# Fitting a nanobody to a DUF4160 domain-containing protein

This site on a DUF4160 domain-containing protein poses a mixed chemical problem. A loop and its flanking strands expose backbone groups and rings, while the neighboring helical surface sets small hydrophobic side chains among charged ones. A binder has to cover the nonpolar patches without stranding the polar groups.

Target sequence: MPTVFRADGFRFFFYSNEGDPREPVHIHVMKGDGEAKFWLHPVSVARSSGFDARTQRRLAVLVAENASVIEKAWHDHFRD

Starting nanobody: EVQLVESGGGLVQAGGSLRLSCAASGFTVSDYPMGWYRQAPGKQRVVVASIFIDGFAVYANSVKGRFTISRDNAKNTVYLQMNSLKPEDTAVYYCARQADTGGYVRTSWGQGTQVTVSS

Modelled complex:
């Protein structure tokens, strides 16, 4: 599960074998017992567990701010 | 049927402003995540801005502080206000809607509107 980047104590990553069938570009995030999944087209919450609404908004901001890094890493990792 | 029609693009000098419009039909814009994307020649289509169903907006770092996404539910339209434009903002801009269709998440795209920023 390669880490794409870290910010504010959150780890943003991909699962190594995700995408069979291949889903649209997305990113997973975790901190402690919390985890979430965000789509990028557009940026939106796919699911979230253990994060309150304020944290989900902060995570959405981080995903959008780092979208270019996420999309490049996605294509490099999955050869999309 | 779902349609997204972008307008408001054009040629503008660096430092200028434009407002893009995305007129939607076949659905209500406030019921779906909506966004703006751009694609420069030879490059991938990348995030510009997204607006959540509850109205919260997020931005790519390259446009934060300069661009504002908004919507007018009465006109069923999503906007992108672009200020302090730079040559690097030159691209075709696309409006996007995300929806779950038959158990698959998919994005509907408009035709795009060209924005050209000259120095």
């Amino acid at each position: 599960m390669p880490t794409v980047f870290r910010a504010d104590g959150f780890r943003f990553f991909f699962y190594s074998n995700e995408g069979d069938p291949r889903e649209p570009v997305h990113i997973h995030v975790m901190k402690g017992d919390g985890e979430a999944k965000f789509w990028l087209h557009p940026v939106s919450v796919a699911r979230s567990s253990g994060f309150d609404a304020r944290t989900q908004r902060r995570l959405a901001v981080l995903v959008a701010e780092n979208a270019s890094v996420i999309e490049k890493a996605w294509h490099d990792h999955f050869r999309d | 049927e779902v349609q997204l029609v972008e307008s408001g693009g054009g040629l503008v000098q660096a430092g200028g402003s434009l407002r893009l419009s995305c007129a939607a039909s076949g659905f209500t814009v406030s019921d779906y995540p909506m966004g703006w994307y751009r694609q420069a020649p030879g490059k991938q289509r990348v995030v510009v801005a997204s607006i959540f169903i509850d109205g919260f907006a997020v931005y790519a770092n390259s446009v934060k502080g300069r661009f504002t996404i908004s919507r007018d539910n009465a006109k069923n339209t999503v906007y992108l206000q672009m200020n302090s434009l730079k040559p690097e903002d030159t691209a075709v801009y696309y409006c996007a809607r995300q929806a779950d269709t038959g158990g698959y998440v998919r994005t509907s795209w408009g035709q795009g509107t060209q924005v050209t920023v000259s120095s």

Every structure and binding effect described here is computed, not measured. Residues are numbered sequentially along each chain, not by an antibody scheme. Each round makes substitutions in the best design so far, the incumbent, and is judged against it.

## Y59E

The binder's Tyr59, in CDR2, only grazes target Ala64 and Glu65. Is predicted binding increased, decreased or unchanged by Y59E?

It is greatly decreased, and the variant cannot be placed reliably on the target. Repulsion from Glu65 or loss of the ring's support for CDR2 may be responsible.

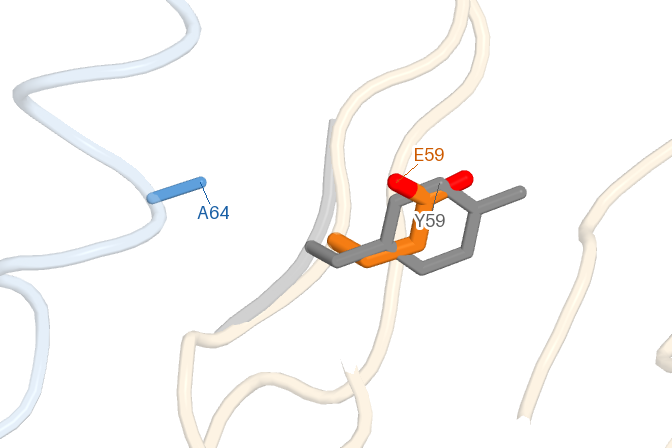
Y59E beside target Ala64, with the old side chain gray, the new one orange and the target blue. Throughout, dashed lines are the polar contacts of just the one model drawn; a bond that most other predictions lack is treated as absent in the text.

## V58P

Val58 of CDR2 rests against target Val43, Ala60, Val61 and Ala64. If the binder carried V58P, would binding get stronger?

No, it is predicted to weaken, and no dependable pose emerges. Proline may distort the backbone that holds this position against the hydrophobic patch.

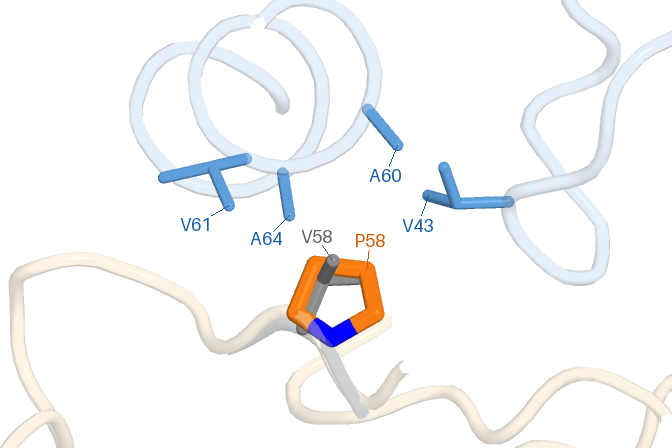
V58P overlaid on the incumbent's pose, with target Val43, Ala60, Val61 and Ala64.

## V105W

In CDR3, Val105 touches target Trp39. Does V105W improve complementarity?

No, modelled binding is about the same, so the incumbent stays. The tryptophan reaches target Pro24 as well as Trp39, but binder Gln98 loses its hydrogen bonds to target Ser44 and the His41 backbone. Gain and loss may cancel.

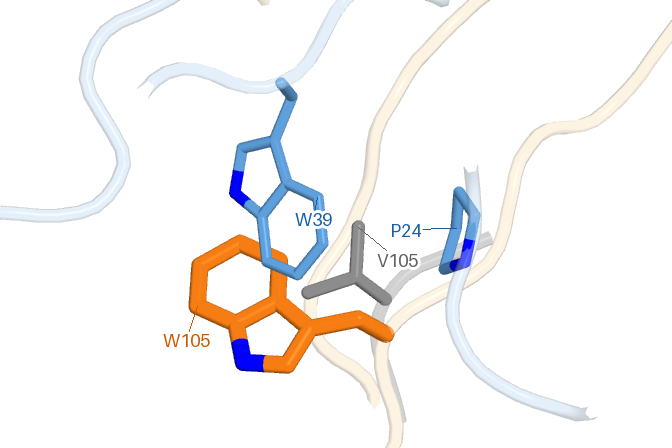
V105W with target Pro24 and Trp39.

## S50R

Ser50 of CDR2 lies against target Val43 and hydrogen-bonds to its backbone. Does S50R raise binding, lower it or leave it alone?

Predicted binding falls sharply, with no clear bound arrangement. Arginine probably needs more room than this close backbone contact allows.

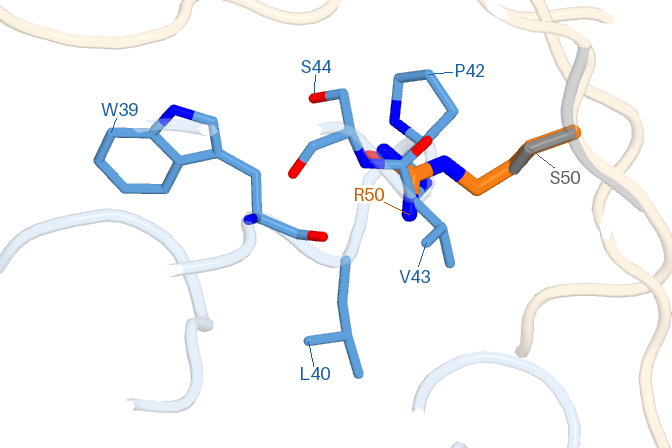
S50R overlaid on the incumbent's pose, with target Trp39, Leu40, Pro42, Val43 and Ser44.

## D54T

Asp54 of CDR2 forms a salt bridge with target Arg57. Would the binder hold more tightly with D54T?

No, it is predicted to bind far more weakly, and its placement becomes uncertain. Neutral threonine cannot replace the charge pairing, which likely explains the loss.

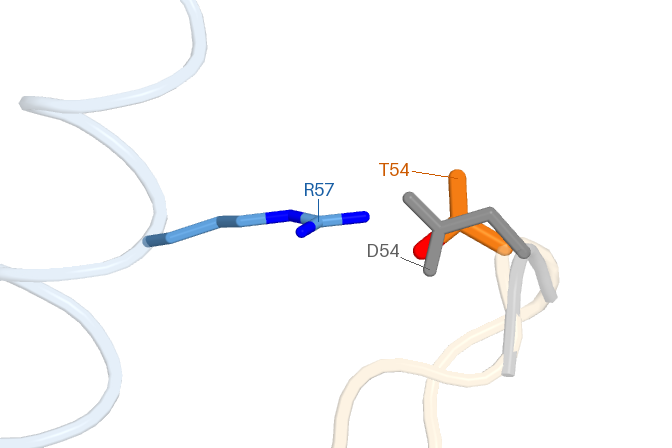
D54T overlaid on the incumbent's pose, with target Arg57.

## D54Y/T107S

While binder Asp54 pairs with target Arg57, Thr107 of CDR3 hydrogen-bonds to the backbone of target His41. Does D54Y/T107S improve the fit?

No, computed binding is much worse, without a reliable pose. Losing the salt bridge is again a plausible cause, though the serine's share cannot be separated.

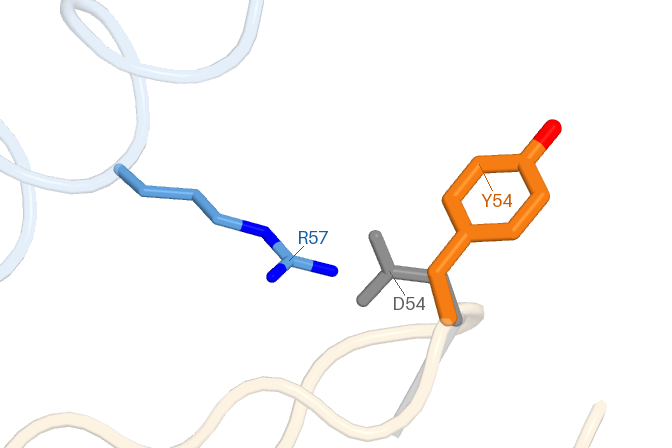
D54Y overlaid on the incumbent's pose, with target Arg57.

## Q98N/Y104H

Gln98 of CDR3 touches target Trp39, His41 and Pro42, and hydrogen-bonds to Ser44 and the His41 backbone. Binder Tyr104 makes no lasting target contact. Is binding increased, decreased or unchanged by Q98N/Y104H?

Predicted binding is increased, and this variant becomes the incumbent. The shorter Asn98 touches Pro42, His104 stays clear of the target, and binder Asp100 gains a hydrogen bond to Trp39. CDR3 may settle more favorably, but neither substitution can be credited alone.

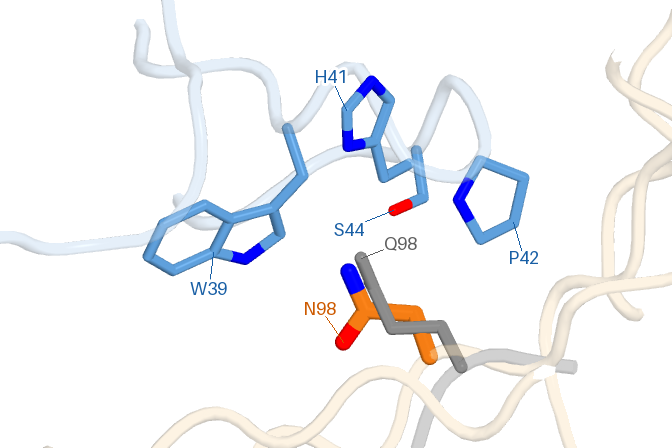
Q98N with target Trp39, His41, Pro42 and Ser44.

## G103H

Gly103 of CDR3 has no consistent partner on the target. If the binder carried G103H, would binding strengthen?

Yes, it is predicted to strengthen, and the substitution is kept. His103 also lacks a steady partner, and binder Tyr37 loses its hydrogen bond to the target's His41 backbone, so the contacts do not explain the gain.

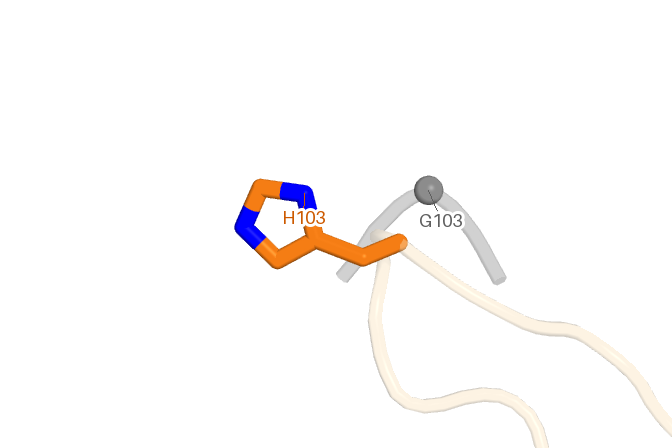
G103H, with no target residue near enough to draw.

## Y59W/D100L

Binder Tyr59 brushes target Ala64 and Glu65, while Asp100 of CDR3 touches and hydrogen-bonds to target Trp39. Does Y59W/D100L make the surfaces more complementary?

No, modelled binding worsens greatly, and the pose is unresolved. Leucine's side chain cannot accept the hydrogen bond, but either substitution could contribute.

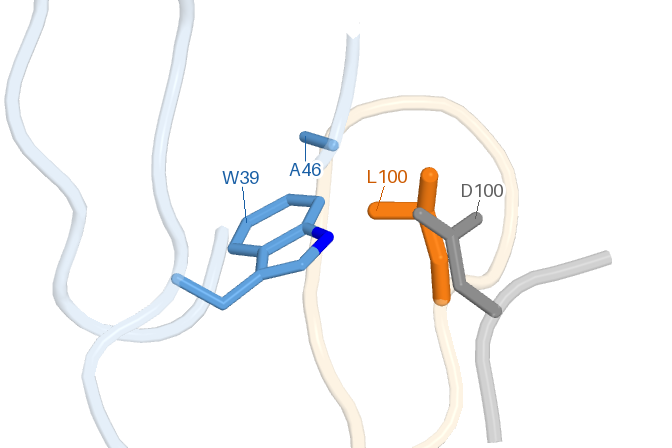
D100L overlaid on the incumbent's pose, with target Trp39 and Ala46.

## F56W

Phe56 of CDR2 lies across target Arg57 and Val61. Which way, if either, does F56W move binding?

Predicted binding drops steeply. Trp56 keeps the Arg57 contact but loses Val61, suggesting that the larger ring cannot sit as snugly on the helix.

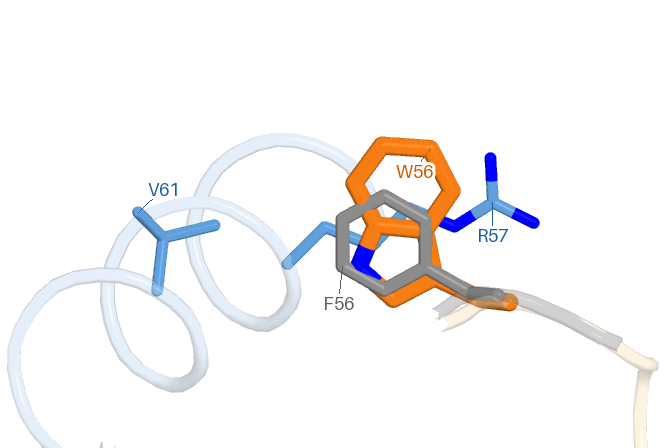
F56W with target Arg57 and Val61.

## V58Y/N98I

Binder Val58 covers target Val43, Ala60, Val61 and Ala64, and binder Asn98 meets target Pro42. Would V58Y/N98I give stronger binding?

No, it is expected to be far weaker, and no convincing pose appears. Tyrosine may crowd the patch that valine fits, although the loss of Asn98's amide could also matter.

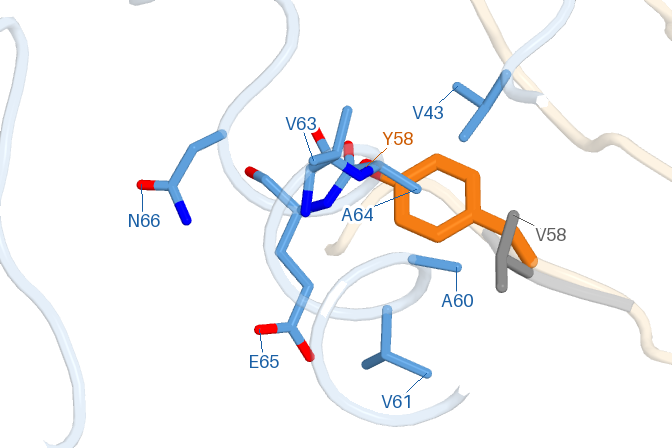
V58Y overlaid on the incumbent's pose, with target residues including Val43, Ala60, Val61 and Ala64.

## D100L

Binder Asp100 leans on target Trp39 and hydrogen-bonds to it. Does D100L alone improve the interface?

No, predicted binding worsens. Leu100 makes no steady target contact, which supports a role for the hydrogen bond. The loss is smaller than with Y59W/D100L, so Trp59 probably adds its own penalty there.

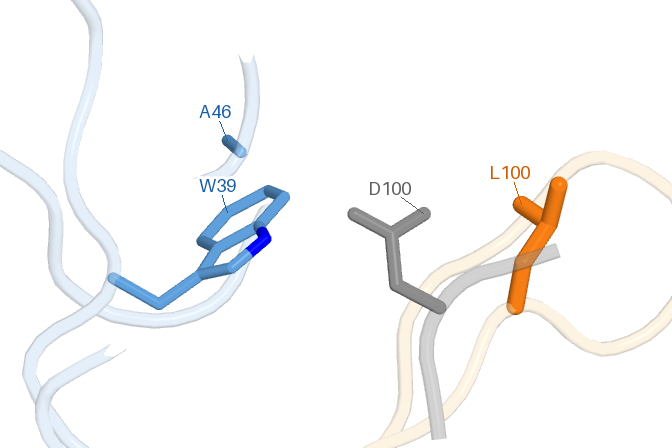
D100L with target Trp39 and Ala46.

## V58F/N98T

Binder Val58 sits between target Val43 and the helix, with binder Asn98 against target Pro42. Does V58F/N98T increase binding, decrease it or make no difference?

Computed binding decreases greatly, leaving no trustworthy pose. A second aromatic residue at position 58 again suggests crowding, but here too position 98 changes alongside it.

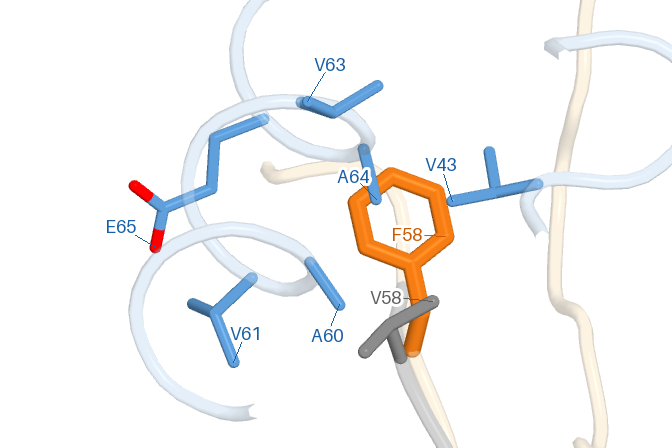
V58F overlaid on the incumbent's pose, with target residues including Val43, Ala60, Val61 and Ala64.

## P33W

Pro33 of CDR1 touches target Ser44. If the binder carried P33W, would it bind more strongly?

No, the prediction is much weaker binding, with no settled position on the target. The bulky indole probably clashes with the segment around Ser44.

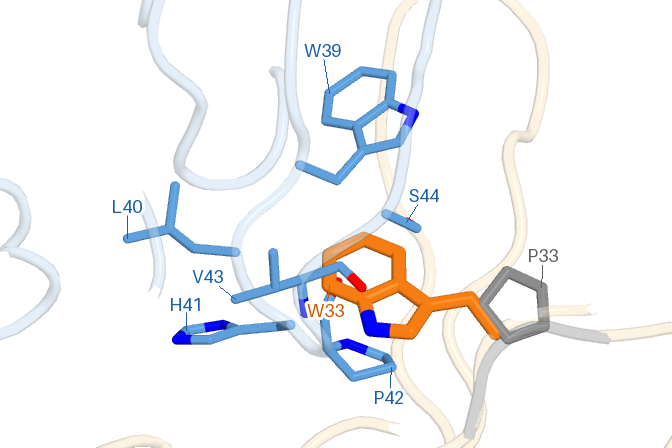
P33W overlaid on the incumbent's pose, with target Trp39 through Ser44.

## A96L

Ala96 of CDR3 scarcely reaches target Pro42. Does A96L improve complementarity?

Yes, predicted binding improves, making this the incumbent. Leu96 presses against target His41 and Pro42, plausibly filling space that alanine leaves open. Framework Tyr37 trades its Pro42 contact for packing and a hydrogen bond with target Glu71. Binder Val47 and Asn98 lose contact with target Val43 and Pro42, respectively, apparently at an affordable cost.

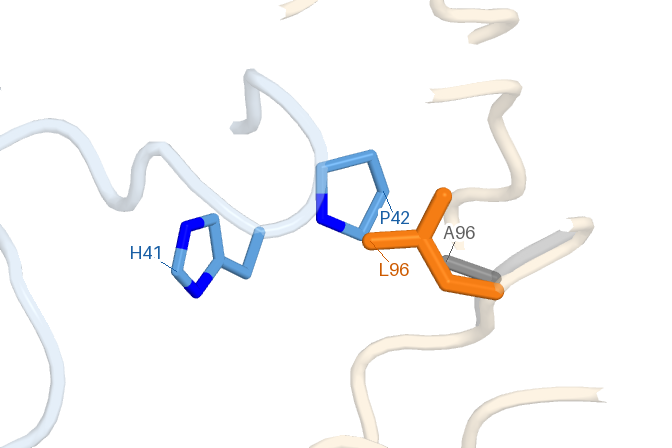
A96L with target His41 and Pro42.

## P33V

Binder Pro33 still rests on target Ser44. Is binding increased, decreased or unchanged by P33V?

Predicted binding is decreased, so proline stays. Val33 touches both target Pro42 and Ser44, and binder Tyr37 and Val47 regain target Pro42 and Val43. However, Tyr37 leaves target Glu71 and binder Asn98 loses a contact with target Trp39. These losses may outweigh the added packing.

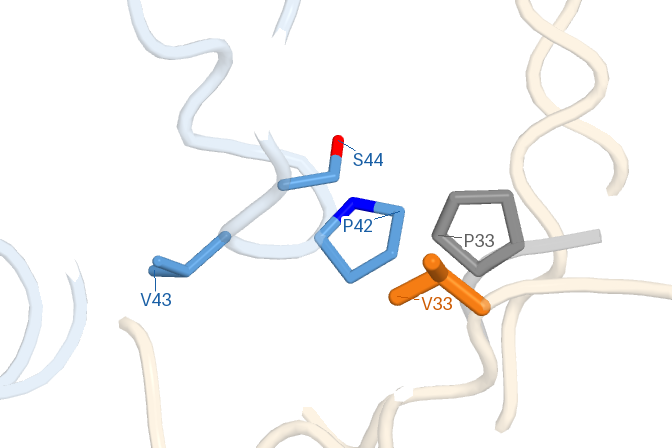
P33V with target Pro42, Val43 and Ser44.

## The design carrying A96L/Q98N/G103H/Y104H

The best design overall is predicted to bind far better than the starting nanobody, and its interface is modelled with confidence.

Final sequence: EVQLVESGGGLVQAGGSLRLSCAASGFTVSDYPMGWYRQAPGKQRVVVASIFIDGFAVYANSVKGRFTISRDNAKNTVYLQMNSLKPEDTAVYYCLRNADTGHHVRTSWGQGTQVTVSS

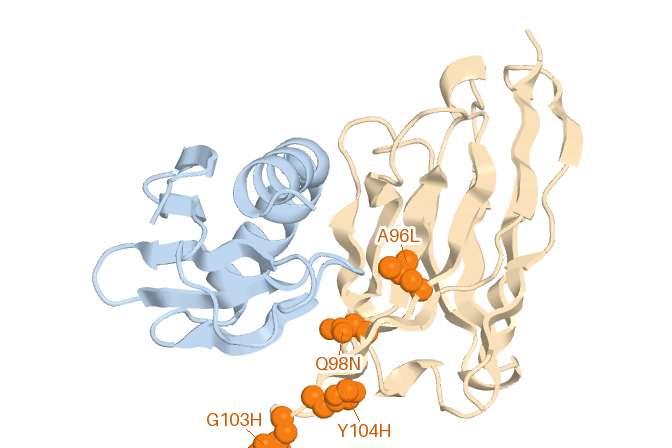
The final complex, with the target pale blue, the binder pale orange and the substituted side chains as orange spheres.

## What this target wants

Along the target's helix, the predictions favor the original CDR2: negatively charged Asp54 opposite target Arg57, Phe56 reaching target Val61, and compact, hydrophobic Val58 on the patch around target Ala60. Binder Phe52 adds packing and binder Lys64 pairs with target Glu65, though neither is varied here.

Around the target's loop, they favor small residues where the approach is close, namely binder Pro33 and Ser50, and a larger aliphatic Leu96 against target His41 and Pro42. Binder Tyr37, Ser50 and Thr107 supply hydrogen bonds to the exposed backbone, and Asp100 offers an acceptor to target Trp39. In CDR3 they also favor Asn98 together with His104, as well as His103, although neither histidine steadily touches the target.

The predictions argue against removing the binder's aspartates at 54 and 100, adding bulk at 33, 50, 56 and probably 58, or placing proline at 58 or glutamate at 59. Extra size seems to help where there is a gap to fill, and seldom where the fit is already close.